# Side-chain replacements in a nanobody against an Alcanivorax head-closure protein

The surface covered by the nanobody combines a helix near the target's N terminus, several strands, adjoining loops and a short second helical stretch. The target is a head-closure protein from Alcanivorax, or possibly one domain of it. Every structure and outcome here expresses a computational prediction, and none is a laboratory measurement.

Target sequence: MSAFYDRQAATAQRLLAQFGQPVTVSRVTGGTEDPLTGELTGQTPESYTPNGVLLNYSVKEAGDSRAAGNEIRTSDRKLLLAPFDVDPVVTDSVTVDGSEWTIIRIKTLRPAGQTLLHEIQVRK

Starting nanobody: QVQLVESGGGLVQTGGSLRLSCAASGRTDSILVVGWFRQAPGKEREFVSSIYWLVGDTFYANSVKGRFTISRDNAKNTVYLQMNSLKAEDTAVYYCAASEGFIIDPAPPDKYDYWGQGTQVTVSS

Folding the sequences together gives this model.
């Protein structure tokens, strides 16, 4: 990894360490679908607890997102999430401050293969 | 909603110093990074320096490293650019910029959300 991105990674880590809080990322994987009924059985629950910072979107970001075709609603929040063992996916659920959020969009900052953080649009 | 106002530009001799100020006002609670860009006549706007609002980490373009220092005053919501050992090639309009997203600096100007009007810095021989 180049020394250039090491400083950016340290900045991300410091932000998340000083201003972050525990975030639970939950998913289920696997399972077998009954071809007759559609029931899904044998799913494995997975949970991860990276630190995250929950922020508001500005009026400017909401306006720019509509022009770009990616709508940000007033109830949405921006979650800056520390790297953890797997990449988040849009089907994960997020719990922070006792509230469960749905992931709408994920932007992963990964210059030169090093994940600095995930910037996630979340919605209740 | 976020307004940025630069000041401190002017005319200075080679080897001299100037300090630029960028006062931020409005809804600054979502700002993650504040930076300085510059644009010389006939050239594209280029990254100079940035500082992360909350943690204070700083980044510099190679051409100014060791000569320029970016800093902030939390009480005043103001970012400063101390420019020392100025050279003729530092002549440009200097712009303050801010972003609500995490930026990998040096970055192109389109990564920054808010912009000031600019202040002229002229370095003469």
């Amino acid at each position: 990894m180049s020394a250039f991105y090491d400083r950016q990674a340290a900045t991300a880590q410091r932000l998340l360490a000083q201003f972050g809080q525990p975030v639970t990322v939950s998913r289920v994987t696997g399972g077998t679908e009954d071809p007759l009924t559609g029931e899904l059985t044998g799913q494995t629950p997975e949970s991860y607890t990276p630190n995250g910072v929950l922020l508001n979107y500005s009026v400017k970001e909401a306006g720019d997102s509509r022009a770009a075709g990616n709508e940000i609603r007033t109830s949405d929040r921006k979650l800056l999430l520390a790297p953890f063992d797997v990449d988040p996916v849009v089907t994960d659920s997020v719990t922070v401050d006792g509230s469960e959020w749905t992931i709408i969009r994920i932007k992963t900052l990964r210059p030169a293969g090093q994940t600095l953080l995930h910037e996630i649009q979340v919605r209740k | 909603q976020v307004q940025l106002v630069e000041s401190g530009g002017g005319l200075v001799q080679t080897g001299g110093s100037l300090r630029l100020s960028c006062a931020a006002s409005g809804r600054t609670d979502s700002i993650l990074v504040v930076g300085w860009f510059r644009q010389a006549p006939g050239k594209e706007r280029e990254f100079v320096s940035s500082i992360y609002w909350l943690v204070g980490d700083t980044f510099y373009a190679n051409s100014v490293k060791g000569r320029f220092t970016i800093s902030r005053d939390n009480a005043k919501n103001t970012v400063y650019l101390q420019m020392n050992s100025l050279k003729a090639e530092d002549t440009a309009v200097y712009y303050c910029a801010a972003s609500e997203g995490f930026i990998i600096d040096p970055a192109p100007p389109d990564k920054y959300d808010y912009w000031g009007q600019g202040t002229q810095v002229t370095v003469s021989s």

Numbering is sequential along each chain, with no antibody scheme applied. Each round modifies the running best, initially the starting nanobody.

## Round 1: L32→G and D113→N

The binder bearing L32→G and D113→N is predicted to engage the target far less tightly than the running best does. In CDR1, L32 only grazes target L80, while D113 in CDR3 rests against target K60. The variant has no reliable pose. Glycine may loosen CDR1, and asparagine gives up a charge complementary to lysine, but their effects cannot be separated.

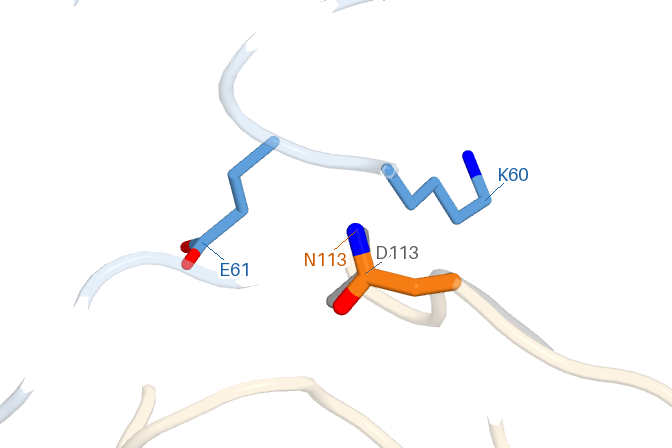
D113→N near target K60 and E61, overlaid on the earlier pose, with the old side chain gray, the new one orange and target residues blue. These views use one predicted model apiece and draw its polar contacts as dashes; the text goes by what most predictions agree on, which may be fewer bonds.

## Round 2: P106→F

P106→F appears highly detrimental to predicted binding. The CDR3 proline lies against target F4, and with phenylalanine the binder cannot be placed confidently. Although aromatic rings can pair well, proline also restrains the backbone, which may matter more here.

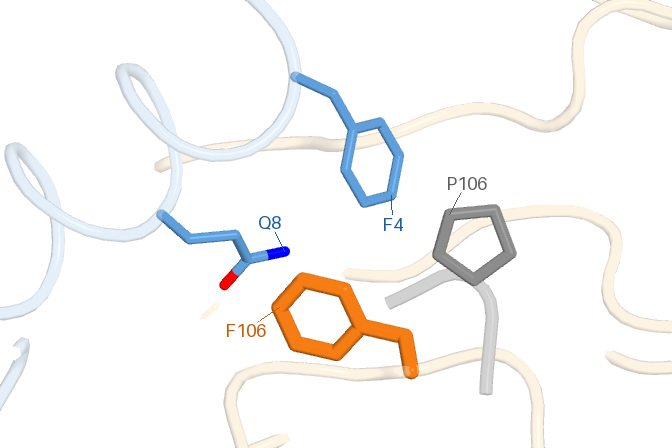
P106→F beside target F4 and Q8, overlaid on the earlier pose.

## Round 3: L54→V

For this binder, L54→V hinders predicted binding. L54 in CDR2 meets the hydrophobic target pair L15 and F19, whereas the variant's placement is uncertain. Valine is also nonpolar, but being shorter and branched nearer the backbone, it probably fits this patch less well.

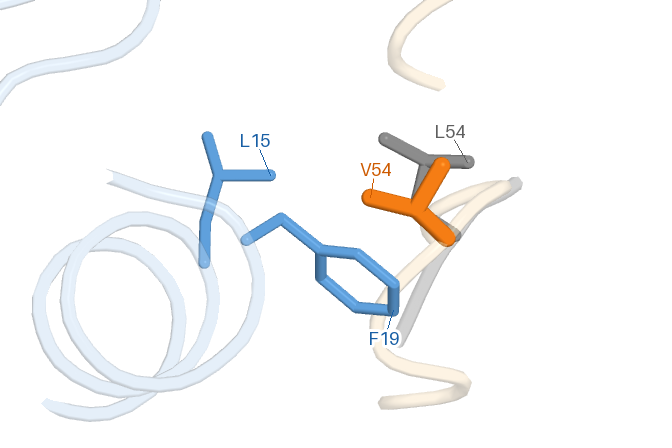
L54→V with target L15 and F19.

## Round 4: P106→D

With P106→D, the binder is expected to engage the target far less tightly than the running best does. No dependable pose remains to replace the proline's contact with target F4. Since an aromatic and an acidic side chain both fare badly, the likely common cause is loss of proline's compact, rigid ring.

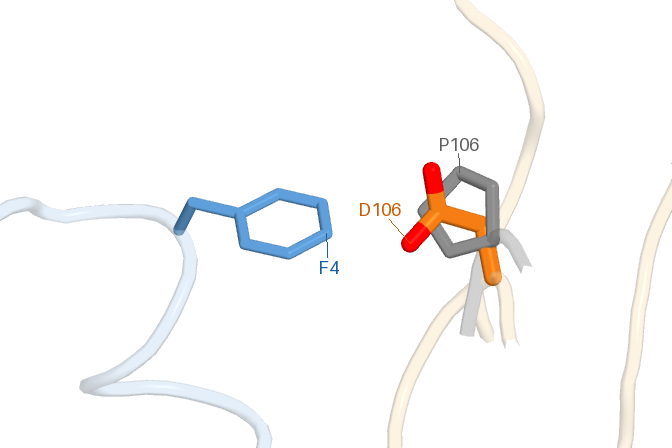
P106→D beside target F4, overlaid on the earlier pose.

## Round 5: I104→V and D105→R

Together, I104→V and D105→R appear detrimental to modelled binding. In CDR3, I104 nestles among target F4, Y5, Q8, P111 and L116, and D105 forms a backbone hydrogen bond with target Q8. The variant's contacts are unresolved. Valine may underfill the hydrophobic site, or the charge reversal may be unfavorable near a helix carrying target R7.

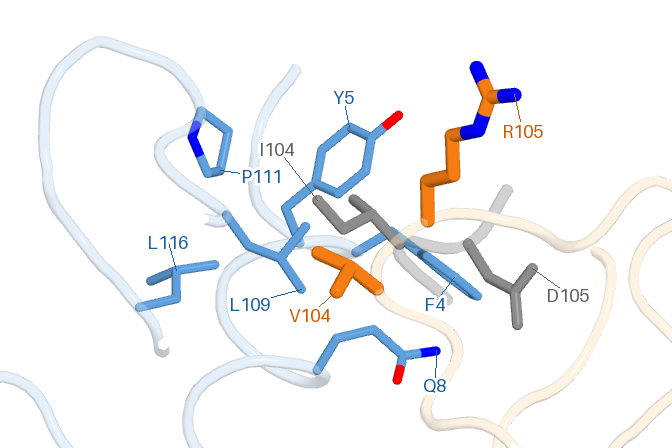
I104→V and D105→R with target F4, Y5, Q8, L109, P111 and L116.

## Round 6: F102→L

F102→L hinders binding in the prediction. This CDR3 ring bridges target T11 and A12 on the helix and target L109 and L117 on the strands. Leucine yields no trustworthy pose, suggesting that hydrophobicity alone is insufficient and that the site needs a larger, flatter side chain.

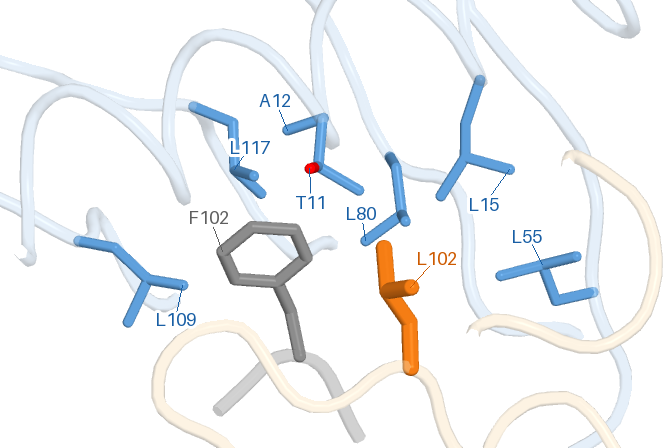
F102→L among target T11, A12, L15, L55, L80, L109 and L117.

## Round 7: E100→F and I104→L

The binder carrying E100→F and I104→L is predicted to engage the target more tightly than the running best does. In CDR3, E100 hydrogen-bonds to target S58 but lies near the like charge of target E61. F100 instead packs against target Y57 and S58, preserving the backbone hydrogen bond to target K78. L104 retains target Y5, Q8 and P111 but loses F4 and L116. Relief of repulsion and new aromatic packing could explain the gain, although neither replacement is isolated. Both are carried forward.

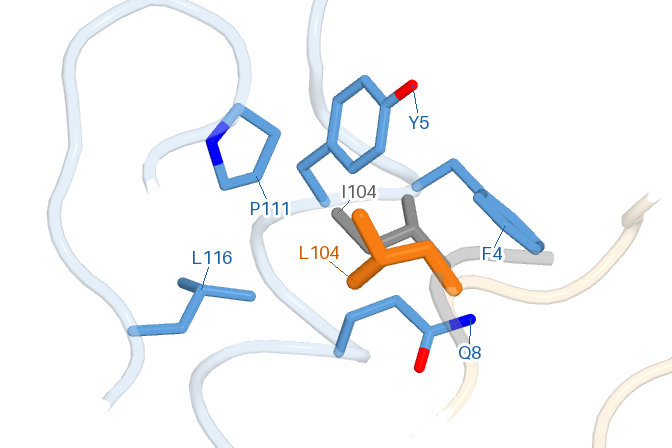
I104→L with target F4, Y5, Q8, P111 and L116.

## Round 8: Y52→F and L54→T

Y52→F with L54→T appears severely detrimental to predicted binding. These CDR2 residues cover target T11 and target L15 and F19, respectively, and the altered binder has no well-defined position. Threonine is short and branched like the earlier valine, and polar besides, so it may suit the patch poorly. Loss of the tyrosine hydroxyl could also contribute.

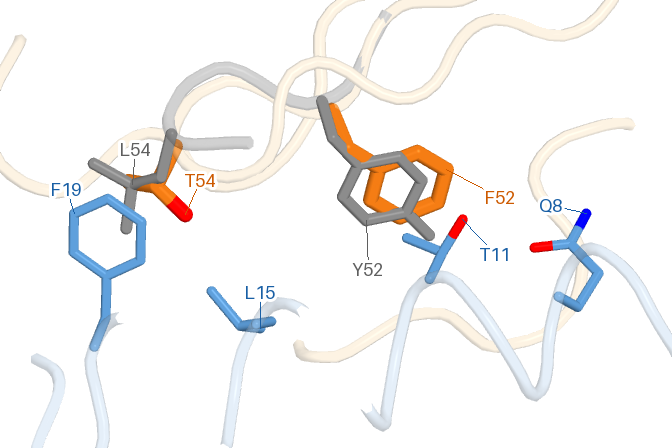
Y52→F and L54→T with target Q8, T11, L15 and F19, overlaid on the earlier pose.

## Round 9: G101→P and F102→L

For this binder, G101→P and F102→L greatly hinder computed binding. G101 in CDR3 only brushes target K78, next to the ring that spans helix and strands. No credible pose emerges. F102→L is already unfavorable alone in the starting design, and proline may add strain by restricting a flexible backbone position.

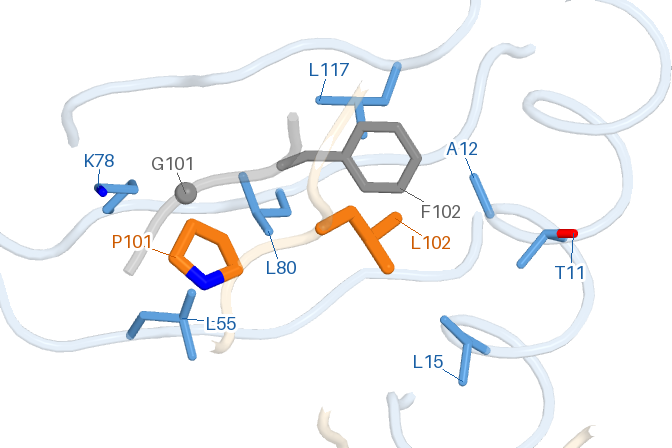
G101→P and F102→L with target T11, A12, L15, L55, K78, L80 and L117.

## Round 10: S30→L and T58→D

Bearing S30→L and T58→D, the binder is expected to engage the target less tightly than the running best does. In CDR2, D58 keeps the backbone hydrogen bond to target R7 and adds a salt bridge, while binder V55 gains a backbone hydrogen bond to target R14. However, L30 in CDR1 reduces serine's hydrogen bond with target N56 to a glancing contact. Binder F100 also loses target S58 and K78, and binder L104 loses target P111. These dispersed losses seem to outweigh the new charge pair.

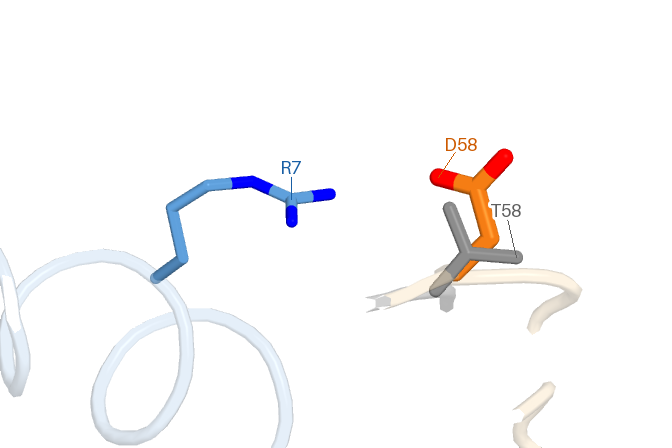
T58→D beside target R7.

## Round 11: F100→D

F100→D appears strongly detrimental to modelled binding. Aspartate keeps the backbone hydrogen bond to target K78 and hydrogen-bonds to target S58, but abandons target Y57 and presses against the negatively charged target E61. This resembles the original glutamate, supporting the inference that binder position 100 favors a neutral ring over an acid.

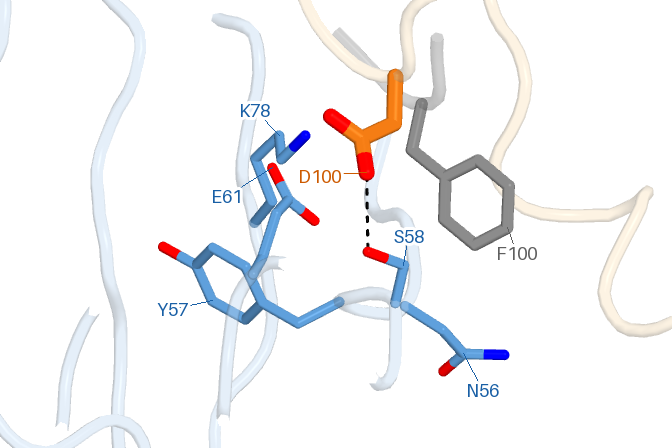
F100→D with target N56, Y57, S58, E61 and K78.

## Round 12: G101→S

G101→S helps predicted binding. Where glycine scarcely reaches target K78, serine hydrogen-bonds to both K78 and E61 of the target, and binder V55 gains a backbone hydrogen bond to target R14. A small hydroxyl that can both donate and accept plausibly suits these oppositely charged neighbors. S101 joins the running best.

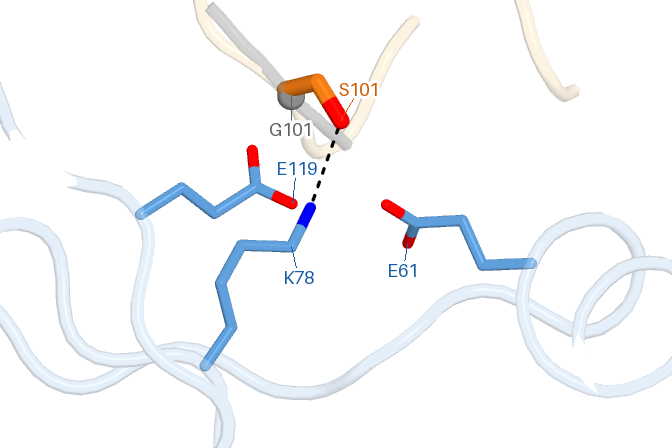
G101→S with target E61, K78 and E119.

## Round 13: L54→I and D57→A

The binder with L54→I and D57→A is predicted to engage the target much less tightly than the running best does. D57 in CDR2 supplies packing and a hydrogen bond at target T11, plus a salt bridge to target R14. Alanine can form neither polar interaction, and isoleucine again brings branching near the backbone opposite target L15 and F19. Either could explain why the pose becomes uncertain.

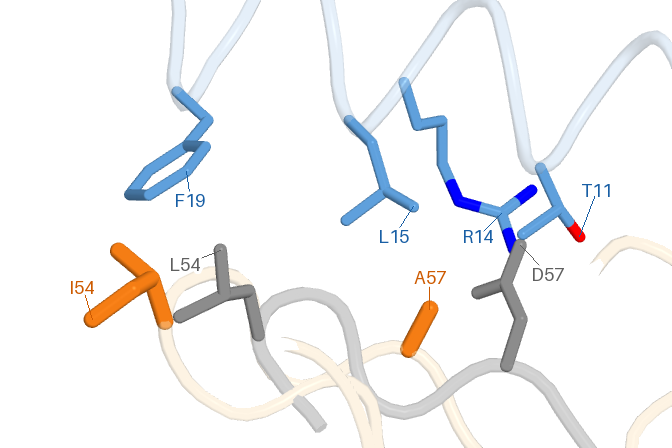
L54→I and D57→A with target T11, R14, L15 and F19.

## Round 14: Y52→R and F59→V

Y52→R with F59→V appears beneficial to computed binding. In CDR2, R52 preserves packing on target T11 and adds a hydrogen bond to target Q8, whereas V59 trades phenylalanine's contacts with target R7 and Q8 for a marginal one with R7. Binder L104 now reaches target F4, and the backbone hydrogen bond to target R7 passes from binder T58 to D105. Binder D57 stops packing on target T11. The pair may let CDR3 settle better against the helix, though credit cannot be divided. Both replacements are retained.

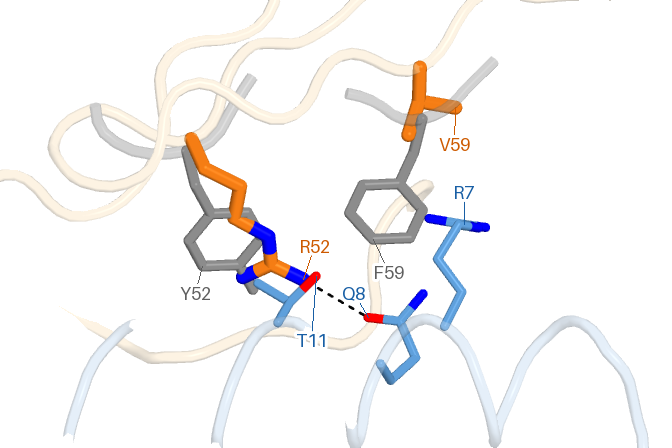
Y52→R and F59→V with target R7, Q8 and T11.

## Round 15: D29→E and S101→Y

For this binder, D29→E and S101→Y markedly hinder predicted binding. D29 in CDR1 only skims target L55 and N56, while S101 links target E61 and K78. The variant cannot be positioned reliably. Tyrosine may be too bulky for the serine's place, although an effect of the longer acid is not excluded.

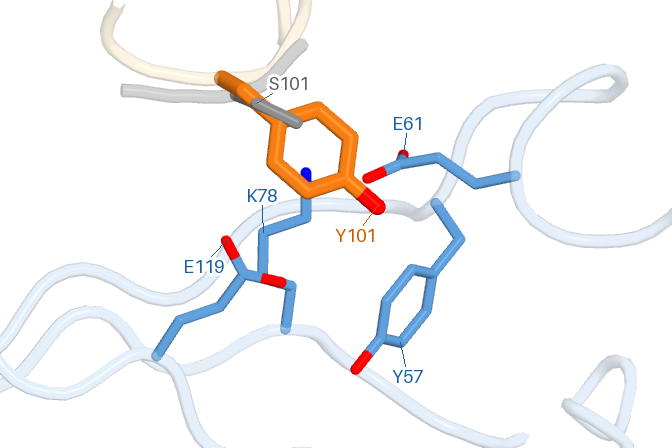
S101→Y with target Y57, E61, K78 and E119, overlaid on the earlier pose.

## Round 16: D29→S and D110→Y

With D29→S and D110→Y, the binder is expected to engage the target far less tightly than the running best does. D29 lies at the fringe of target L55 and N56, and D110 in CDR3 at the fringe of target K60. Such faint contacts do not explain the absence of a convincing pose; loop shape or lost negative charge may be involved.

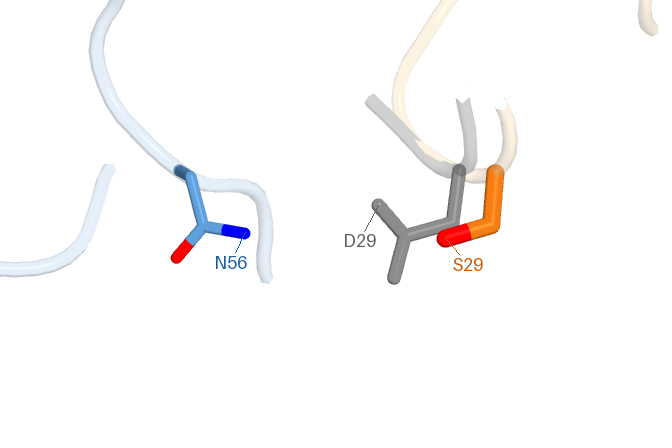
D29→S beside target N56, overlaid on the earlier pose.

## The resulting design

The overall best comes from round 14 and carries Y52→R, F59→V, E100→F, G101→S and I104→L. Its interface is modelled with confidence, and its predicted binding is far better than that of the starting nanobody.

Final nanobody: QVQLVESGGGLVQTGGSLRLSCAASGRTDSILVVGWFRQAPGKEREFVSSIRWLVGDTVYANSVKGRFTISRDNAKNTVYLQMNSLKAEDTAVYYCAASFSFILDPAPPDKYDYWGQGTQVTVSS

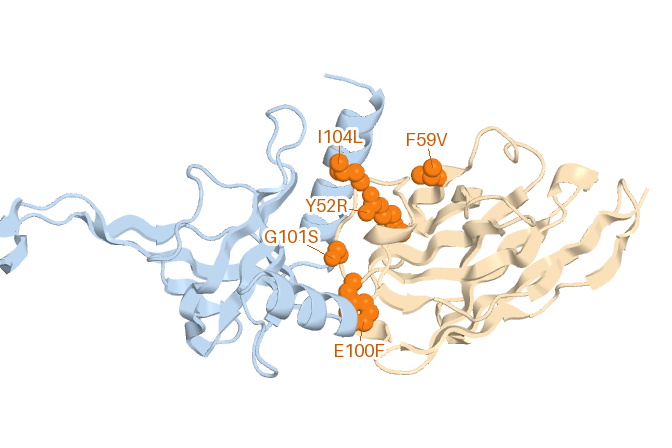
The final complex, with the target pale blue, the binder pale orange and side chains differing from the start as orange spheres.

## What the target asks of a binder

The predictions favor well-fitted hydrophobic side chains along the target's N-terminal helix and neighboring strands: binder L54 and V55 over target L15 and F19, binder F102 between target T11, A12, L109 and L117, and binder L104 near target F4 and P111. Near the target's acidic E61, they favor a neutral ring at binder position 100, facing target Y57, and a small hydroxyl at 101 that links target E61 and K78.

Polar support comes from binder D57 with target T11 and R14, binder R52 with target Q8, and binder S30 with target N56, although these positions are altered only in pairs. The clearest changes to avoid are shrinking binder L54 or F102, placing an acid at 100, and replacing P106, which seems to matter for loop shape even though it is not among the final contacts.